Biochemist: Which surface does this antibody Fv cover on its target, the arabitol-specific phosphotransferase system enzyme IIB component from Tetragenococcus?

The target sequence: MKKTIVIACATGVATSTVIANRVEDLCKKNNIEYQLIQCKVPEVGSYEDRADLIITSGKSPRKFKAVTIKATSYITGINDEQTDKDIINALQDS

The starting Fv: VH: QVQLVQSGAEVKKPGASVKVSCKASGYSFRVHFMNWVRQAPGQGLEWMGEIFPLDGITYYDEKFQGRVTMTRDTSISTAYMELSRLRSDDTAVYYCARFPLMPSHRVAYWGQGTTVTVSS VL: DIQMTQSPSFLSASVGDRVTITCRASQSIRNYLAWYQQKPEKAPKRLIYKGKPDGSGVPSRFSGSGSGTEFTLTISSLQPEDFATYYCQQYHGTFYTFGQGTKLEIK

Here is the predicted structure of the unmutated complex.
């Protein structure tokens, strides 16, 4: 089943692109059908009720109505393999 | 299969604390909220709060703010709910529950319940 | 804080009847509403989530409708196993409050 993934960043396009590329590679490697939406944090409300997963680049200003994973590890390079596992697990769980 | 297995029944005196455990299996514990709900005898369901195991962030209903603490141990996929300064009206069955929010997968799961009796 | 009020509190009906249970929110919750069934001495079961069946095991006679502040659970042809208490729950707010419940008794 096709998964809707929202990538929400508080800051510039470059951070969002790094996260998006990593997430796309993960989905392809794990045979996950996906649709990827990139937006700024204030725009999440337009997509959140159809999101299977929200991935943020930083601190969330509020509780979102979908599972939310903070992917700062992709920017720092620290513990990024655990973030990979958490994302895949969130997308594949029933 | 998803399973939520809770600790056994407890009998407590007023003023004590109780800590109920909920061991999860069959899904990725770290990335789904765990909810706690209680039900007094003959009464309705009462949402107490939830915890996100990955980072430990909690949200508590204001009725329980200051008396409830929700924690987890991700290494054993177990959530905990501790209620302090117990009184007789805290007598209830306490449930852990997973309320999935994903559009693609929407099946909710409940633990078997833990009876806590508070009497002098 | 969002309060949920169910009506009726008690309902008695015969096998085969069409039954409706209403839930009202104190403010708009859009479509963030769930319906639960609880049988005596059992944990609740989520039947309806955002107006849709909560998985493949929910009988087709159960349906949910409404948005905003008013919501209805409908059982199109009541069966003996539908004797239970039904709860609505909102999850629009930070706190996921339940309605007070509707006890359904089968004649």
């Amino acid at each position: 089943m096709k998964k809707t993934i929202v990538i929400a960043c508080a800051t510039g396009v470059a951070t969002s692109t790094v996260i998006a590329n990593r997430v796309e590679d993960l989905c392809k490697k794990n045979n996950i059908e996906y649709q990827l939406i990139q937006c700024k944090v204030p725009e999440v409300g337009s997509y959140e009720d159809r999101a299977d997963l929200i991935i943020t680049s930083g601190k969330s200003p509020r509780k979102f109505k979908a599972v939310t994973i903070k992917a700062t590890s992709y920017i720092t390079g620290i513990n990024d393999e655990q973030t990979d596992k958490d994302i895949i697990n969130a997308l594949q769980d029933s | 299969q998803v399973q939520l297995v809770q600790s056994g029944a407890e009998v407590k005196k007023p003023g004590a604390s109780v800590k109920v455990s909920c061991k999860a299996s069959g899904y990725s514990f770290r990335v789904h909220f765990m909810n706690w709900v209680r039900q007094a005898p003959g009464q309705g369901l009462e949402w107490m709060g939830e915890i996100f195991p990955l980072d430990g962030i909690t949200y508590y209903d204001e009725k329980f703010q200051g008396r409830v603490t929700m924690t987890r141990d991700t290494s054993i996929s177990t959530a905990y709910m501790e209620l302090s300064r117990l009184r007789s009206d805290d007598t209830a069955v306490y449930y852990c529950a997973r309320f999935p929010l994903m559009p693609s997968h929407r099946v909710a799961y409940w633990g078997q319940g833990t009876t806590v009796t508070v009497s002098s | 804080d969002i309060q949920m009020t169910q009506s009726p509190s008690f309902l008695s009906a015969s096998v085969g009847d069409r039954v409706t249970i209403t839930c009202r929110a104190s403010q708009s919750i859009r479509n963030y509403l769930a319906w639960y069934q609880q049988k005596p001495e059992k944990a609740p079961k989520r039947l309806i989530y955002k107006g849709k069946p909560d998985g493949s095991g929910v009988p087709s006679r159960f349906s949910g409708s409404g948005s905003g502040t008013e919501f209805t659970l409908t059982i199109s042809s009541l069966q003996p196993e539908d004797f239970a208490t039904y709860y609505c729950q909102q999850y629009h707010g930070t706190f996921y409050t339940f309605g007070q419940g509707t006890k359904l008794e089968i004649k």

Structural biologist: It spans acidic helices, a neighboring strand and a lysine-bearing loop. Every structure and binding change here is a computational prediction, not an observation. Numbering is sequential along each chain; binder residues carry VH or VL, and the rest are the target's. CDR-H1 lies along D86, N89 and D93, CDR-H3 reaches D52, and CDR-H2 and VL gather around K63 and K65.

Biochemist: Tell me plainly whether VH R30Q with VH V31M helps or harms binding.

Structural biologist: It's predicted to harm it badly. VH R30 originally forms a salt bridge with D86, while VH V31 nestles against that helix. No reliable pose emerges, so lost charge or added bulk is only a guess.

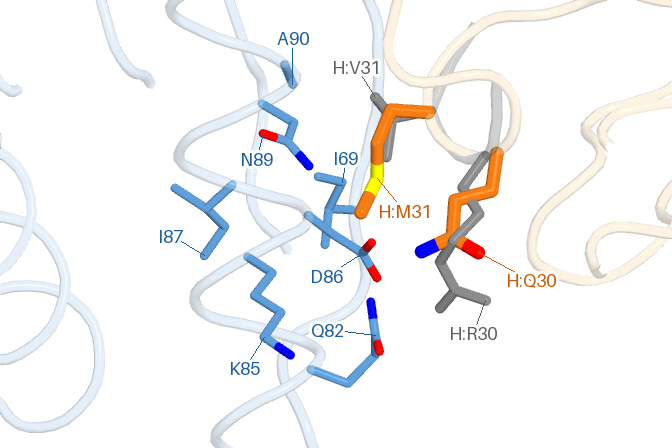
VH R30Q and VH V31M overlaid on the earlier pose near Q82, D86 and A90, with old side chains gray, new ones orange and target residues blue. In every panel, a dashed line is a polar contact in that particular model; the text goes by what most predictions agree on, which may be fewer bonds.

Biochemist: Judge VH Y27N with VL Y32H: does binding drop?

Structural biologist: Yes, predicted binding drops steeply. VH Y27 only grazes D93, but VL Y32 rests against D49 and K65. Shrinking that ring may cost packing, though this design can't be placed confidently.

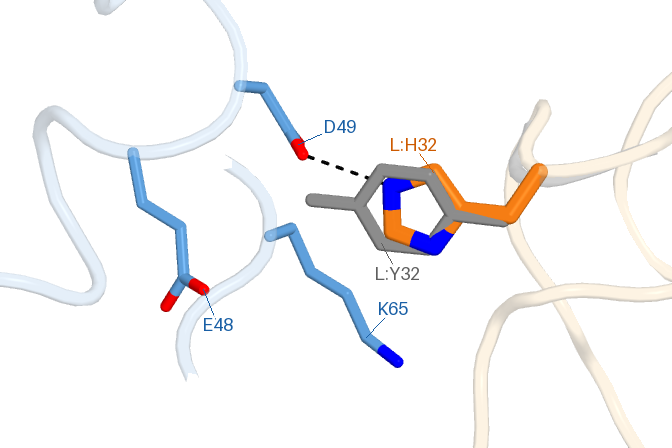
VL Y32H beside E48, D49 and K65.

Biochemist: I'm worried VH H32Y, VH H105D and VL R30G might wreck binding. Should I be?

Structural biologist: Yes, it's predicted to worsen greatly. The original residues respectively hydrogen-bond to D93, touch S94 and pair with D49. Without a dependable new pose, I can't say which contacts survive.

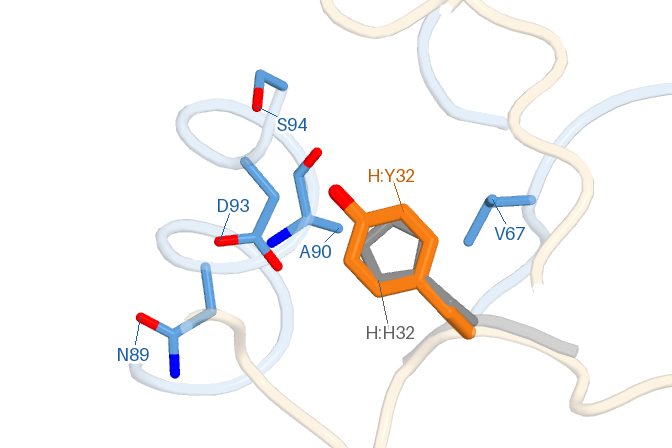
VH H32Y overlaid on the earlier pose near V67, D93 and S94.

Biochemist: If we swap in VH S28Y and VL Y96Q, does the binder hold on differently?

Structural biologist: Yes, it's predicted to hold better, and this becomes the working design. The serine contacts N89 and D93; VH Y28 reaches farther along the helix, hydrogen-bonding to Q82 and D86. That reach plausibly outweighs VL Q96 largely letting go of K63, although the mutations come together.

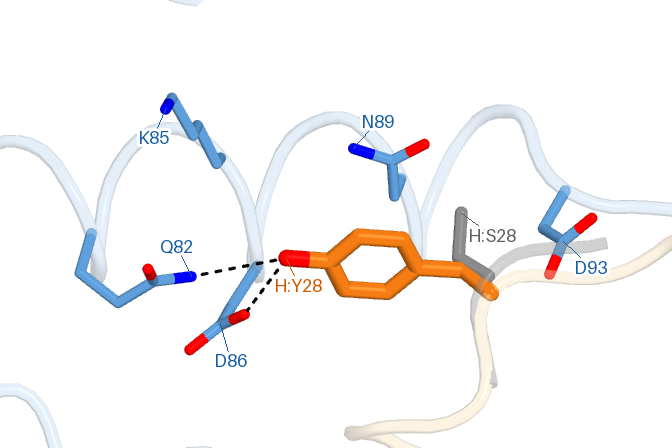
VH S28Y beside Q82, D86, N89 and D93.

Biochemist: Plainly, does VH R30K help or harm?

Structural biologist: It harms predicted binding. Lysine keeps the D86 salt bridge but loses arginine's packing against Q82, and VH L54 leaves D86. Charge alone seems insufficient here.

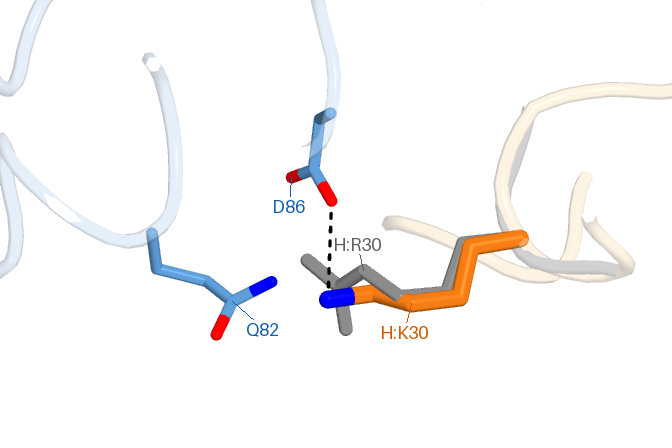
VH R30K beside Q82 and D86.

Biochemist: Judge VH Y28H, VH Y59Q and VH L101D: does binding drop?

Structural biologist: Yes, computed binding drops. Histidine bonds to N89 and D93 instead of Q82 and D86. Glutamine hardly reaches K63, where tyrosine packed, and aspartate trades leucine's K65 and A66 contacts for V67. Any of these could contribute.

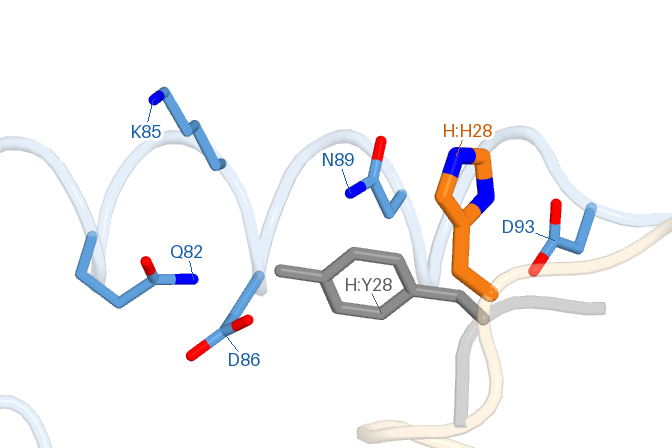
VH Y28H beside Q82, D86, N89 and D93.

Biochemist: Should I worry about VH Y28L, VH F33Y and VH P103R?

Structural biologist: Yes, binding is expected to worsen sharply. VH R103 gains a D52 salt bridge and a bond to R50's backbone, where proline made little contact, and either ring at VH 33 meets K63. But VH L28 lacks tyrosine's hydrogen bonds, which may outweigh those gains.

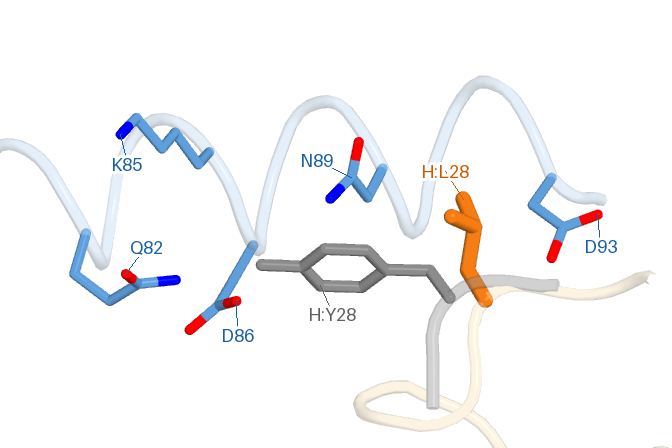
VH Y28L beside Q82, D86, N89 and D93.

Biochemist: If we swap in VH L54D, does the hold change?

Structural biologist: Yes, the modelled hold weakens. Leucine lies against D86, so aspartate puts one negative charge beside another. Repulsion is the likely cost.

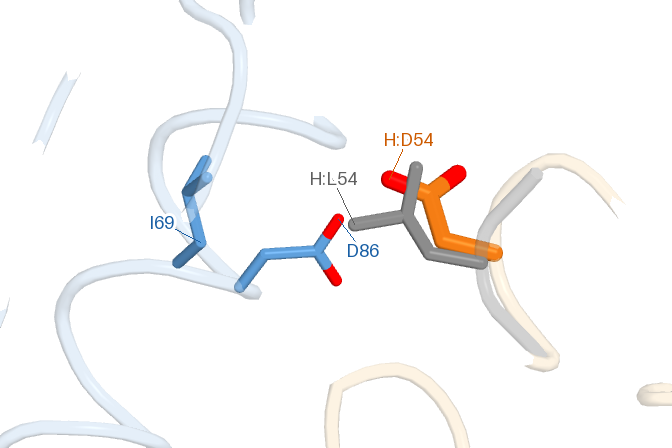
VH L54D beside I69 and D86.

Biochemist: Tell me whether VH Y28R with VH F33Y helps or harms.

Structural biologist: It harms, by prediction. VH 33 again keeps its K63 packing, while VH R28 retains only N89. Although the helix is acidic, this arginine finds no salt bridge.

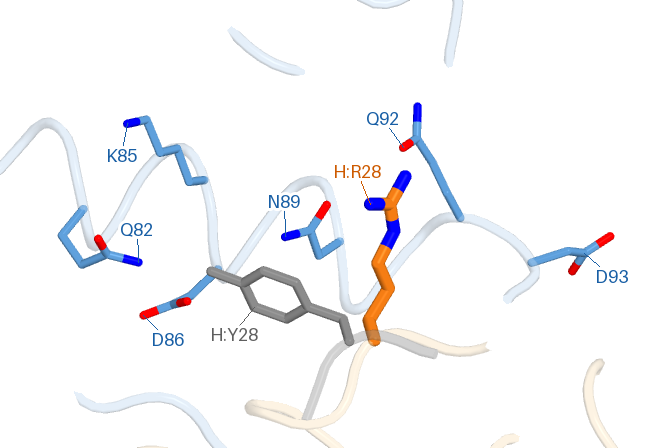
VH Y28R beside D86, N89, Q92 and D93.

Biochemist: Judge VH Y28S, VH H32Y and VL Q96Y: does binding fall?

Structural biologist: Yes, predicted binding falls a long way. This undoes both retained mutations and enlarges VH H32, which only brushes V67 and D93. The pose is too uncertain for contacts to explain the result.

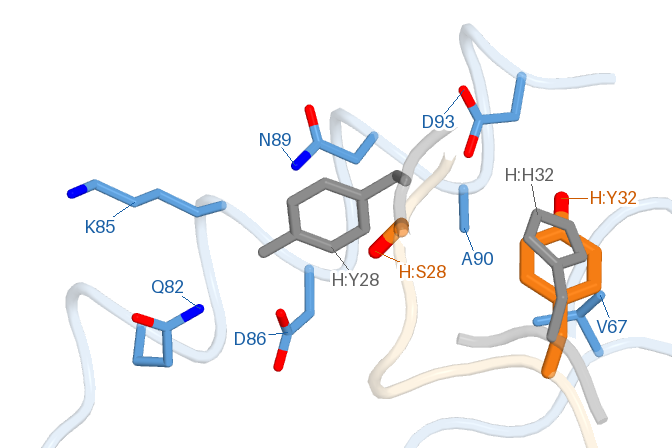
VH Y28S and VH H32Y beside V67, Q82, D86 and D93.

Biochemist: I'm worried VH F52R might wreck binding. Should I be?

Structural biologist: No, it's predicted to enhance it, and the mutation joins the working design. Both side chains merely skim T68, so direct contacts don't explain the gain. Elsewhere, VH V31 now meets V67 and VH L54 meets I69, perhaps seating the binder better on the strand.

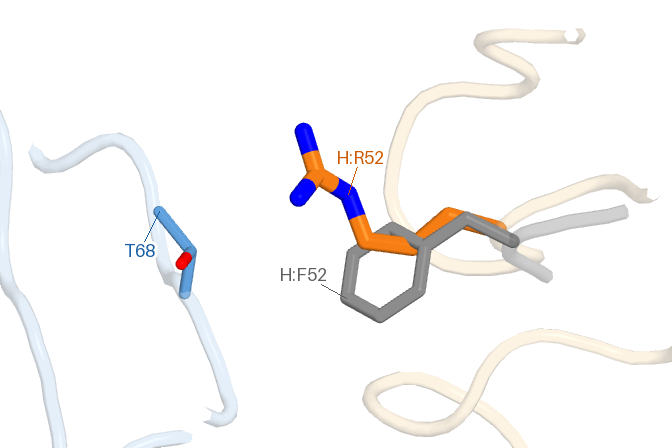
VH F52R beside T68.

Biochemist: With VH R30Y swapped in, does it hold differently?

Structural biologist: Yes, it loses much of its predicted hold. The D86 salt bridge and Q82 packing disappear, and VH L54 comes away from I69 and D86. Lysine's milder penalty suggests that positive charge matters here.

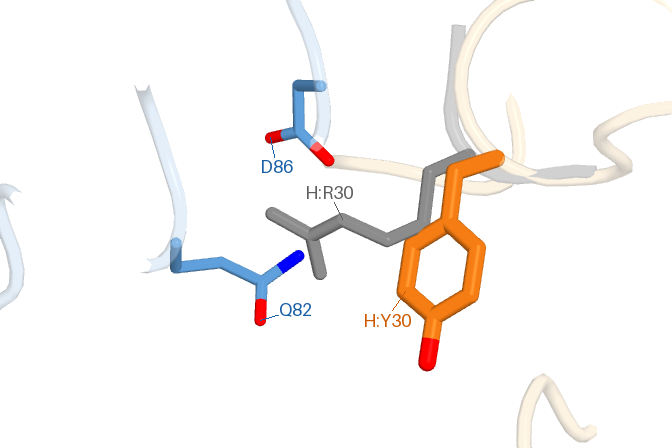
VH R30Y beside Q82 and D86.

Biochemist: Plainly, does VH Y28R with VL Y91W help or harm?

Structural biologist: It harms computed binding severely. VH R28 engages N89 and D93 but abandons Q82 and D86. Tryptophan, like the tyrosine before it, scarcely contacts K65, offering no evident compensation.

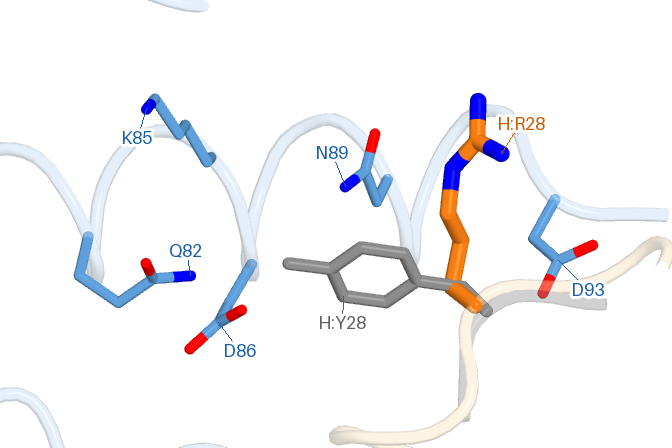
VH Y28R beside Q82, D86, N89 and D93.

Biochemist: Judge VH Y28S, VH H32Y and VH R52D: does binding drop?

Structural biologist: Yes, heavily in the prediction. Serine falls short of Q82 and D86, VH Y32 keeps a D93 hydrogen bond, and VH 52 grazes K70 instead of T68. VH V31 and VH L54 lose their strand contacts, so both helix and strand losses may matter.

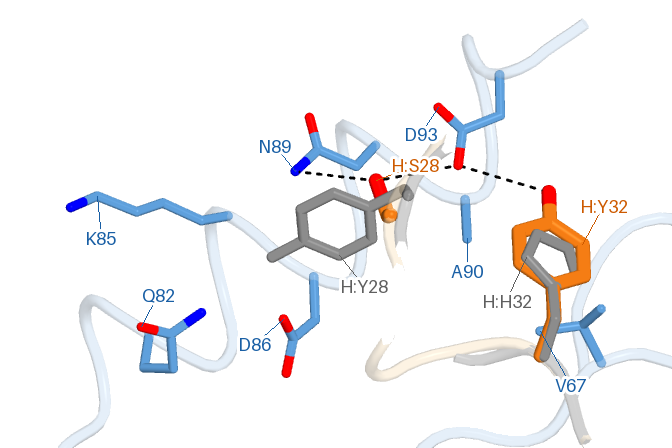
VH Y28S and VH H32Y beside V67, D86, N89 and D93.

Biochemist: Should I worry about VH L101A, VH P103R and VL T94D?

Structural biologist: No, predicted binding improves, and all three enter the working design. Where proline had no steady contact, VH R103 pairs with D52 and bonds to R50's backbone. Alanine gives up most of leucine's packing against K65 and A66, while VL D94 adds a bond to K63's backbone. Arginine suits this acidic spot, but it made the same contacts in the much poorer design containing VH Y28L, so it can't take sole credit.

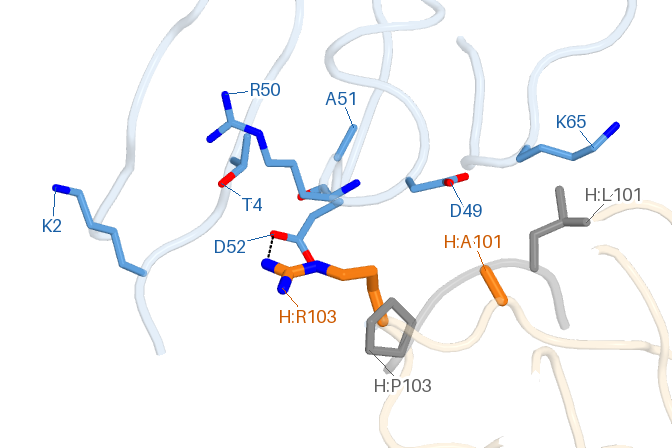
VH P103R and VH L101A beside R50, D52 and K65.

Biochemist: If we swap in VH Y28R alone, does the hold change?

Structural biologist: Yes, the predicted hold is far weaker. Arginine lies against N89 and D93 but loses tyrosine's bonds to Q82 and D86. With no accompanying mutation, this is the clearest evidence that the tyrosine matters.

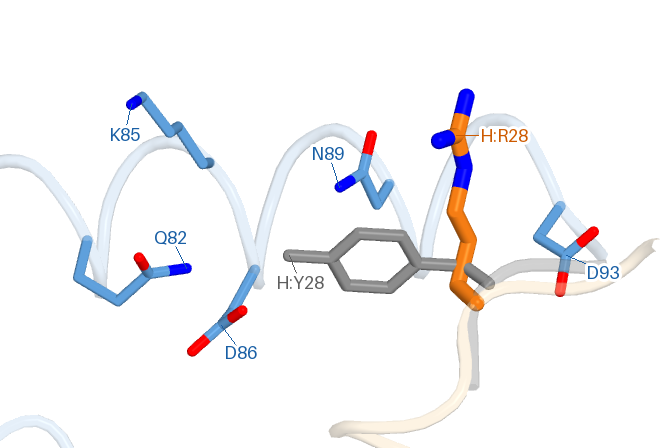
VH Y28R beside Q82, D86, N89 and D93.

Biochemist: Tell me whether VH V31M with VH R103Q helps or harms.

Structural biologist: It's predicted to harm binding greatly. Methionine touches the same residues as valine. Glutamine bonds to D49's backbone but loses the D52 salt bridge, and VH R106 loses its bridge to D93. Lost charge pairing is a plausible cause, though methionine's bulk can't be excluded.

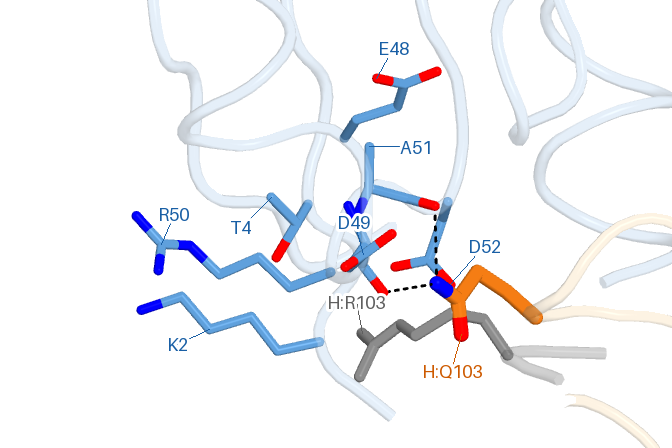
VH R103Q beside D49, R50, A51 and D52.

Biochemist: Which design comes out best overall?

Structural biologist: The one carrying VH S28Y, VH F52R, VH L101A, VH P103R, VL T94D and VL Y96Q. It's predicted to bind far better than the start, with a confidently modelled interface.

Its sequence: VH: QVQLVQSGAEVKKPGASVKVSCKASGYYFRVHFMNWVRQAPGQGLEWMGEIRPLDGITYYDEKFQGRVTMTRDTSISTAYMELSRLRSDDTAVYYCARFPAMRSHRVAYWGQGTTVTVSS VL: DIQMTQSPSFLSASVGDRVTITCRASQSIRNYLAWYQQKPEKAPKRLIYKGKPDGSGVPSRFSGSGSGTEFTLTISSLQPEDFATYYCQQYHGDFQTFGQGTKLEIK

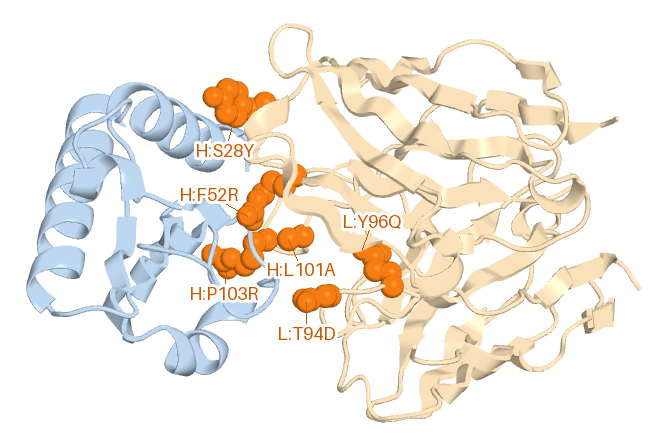
The whole final complex, with the target pale blue, the binder pale orange and side chains that differ from the start as orange spheres.

Biochemist: So what does this target want from a binder?

Structural biologist: The predictions most clearly favor tyrosine at VH 28 and arginine at VH 30, both engaging Q82 and D86. Beside them, nonpolar VH V31 and VH L54 span helix and strand. Arginine is preferred to phenylalanine at VH 52, for unclear reasons.

With less direct evidence, they favor positive side chains facing aspartates: VH R103 at D52, VH R106 at D93 and VL K50 at D49. Around K63 sit acidic VH E50 and VL D94 and aromatic VH F33 and VH Y59, while VL Y32 and VL Y91 flank K65.

The predictions argue against replacing VH Y28 or VH R30, or putting an acid at VH 54 beside D86. VH V31M and VH H32Y appear only in much poorer designs, but never alone, so they remain suspects.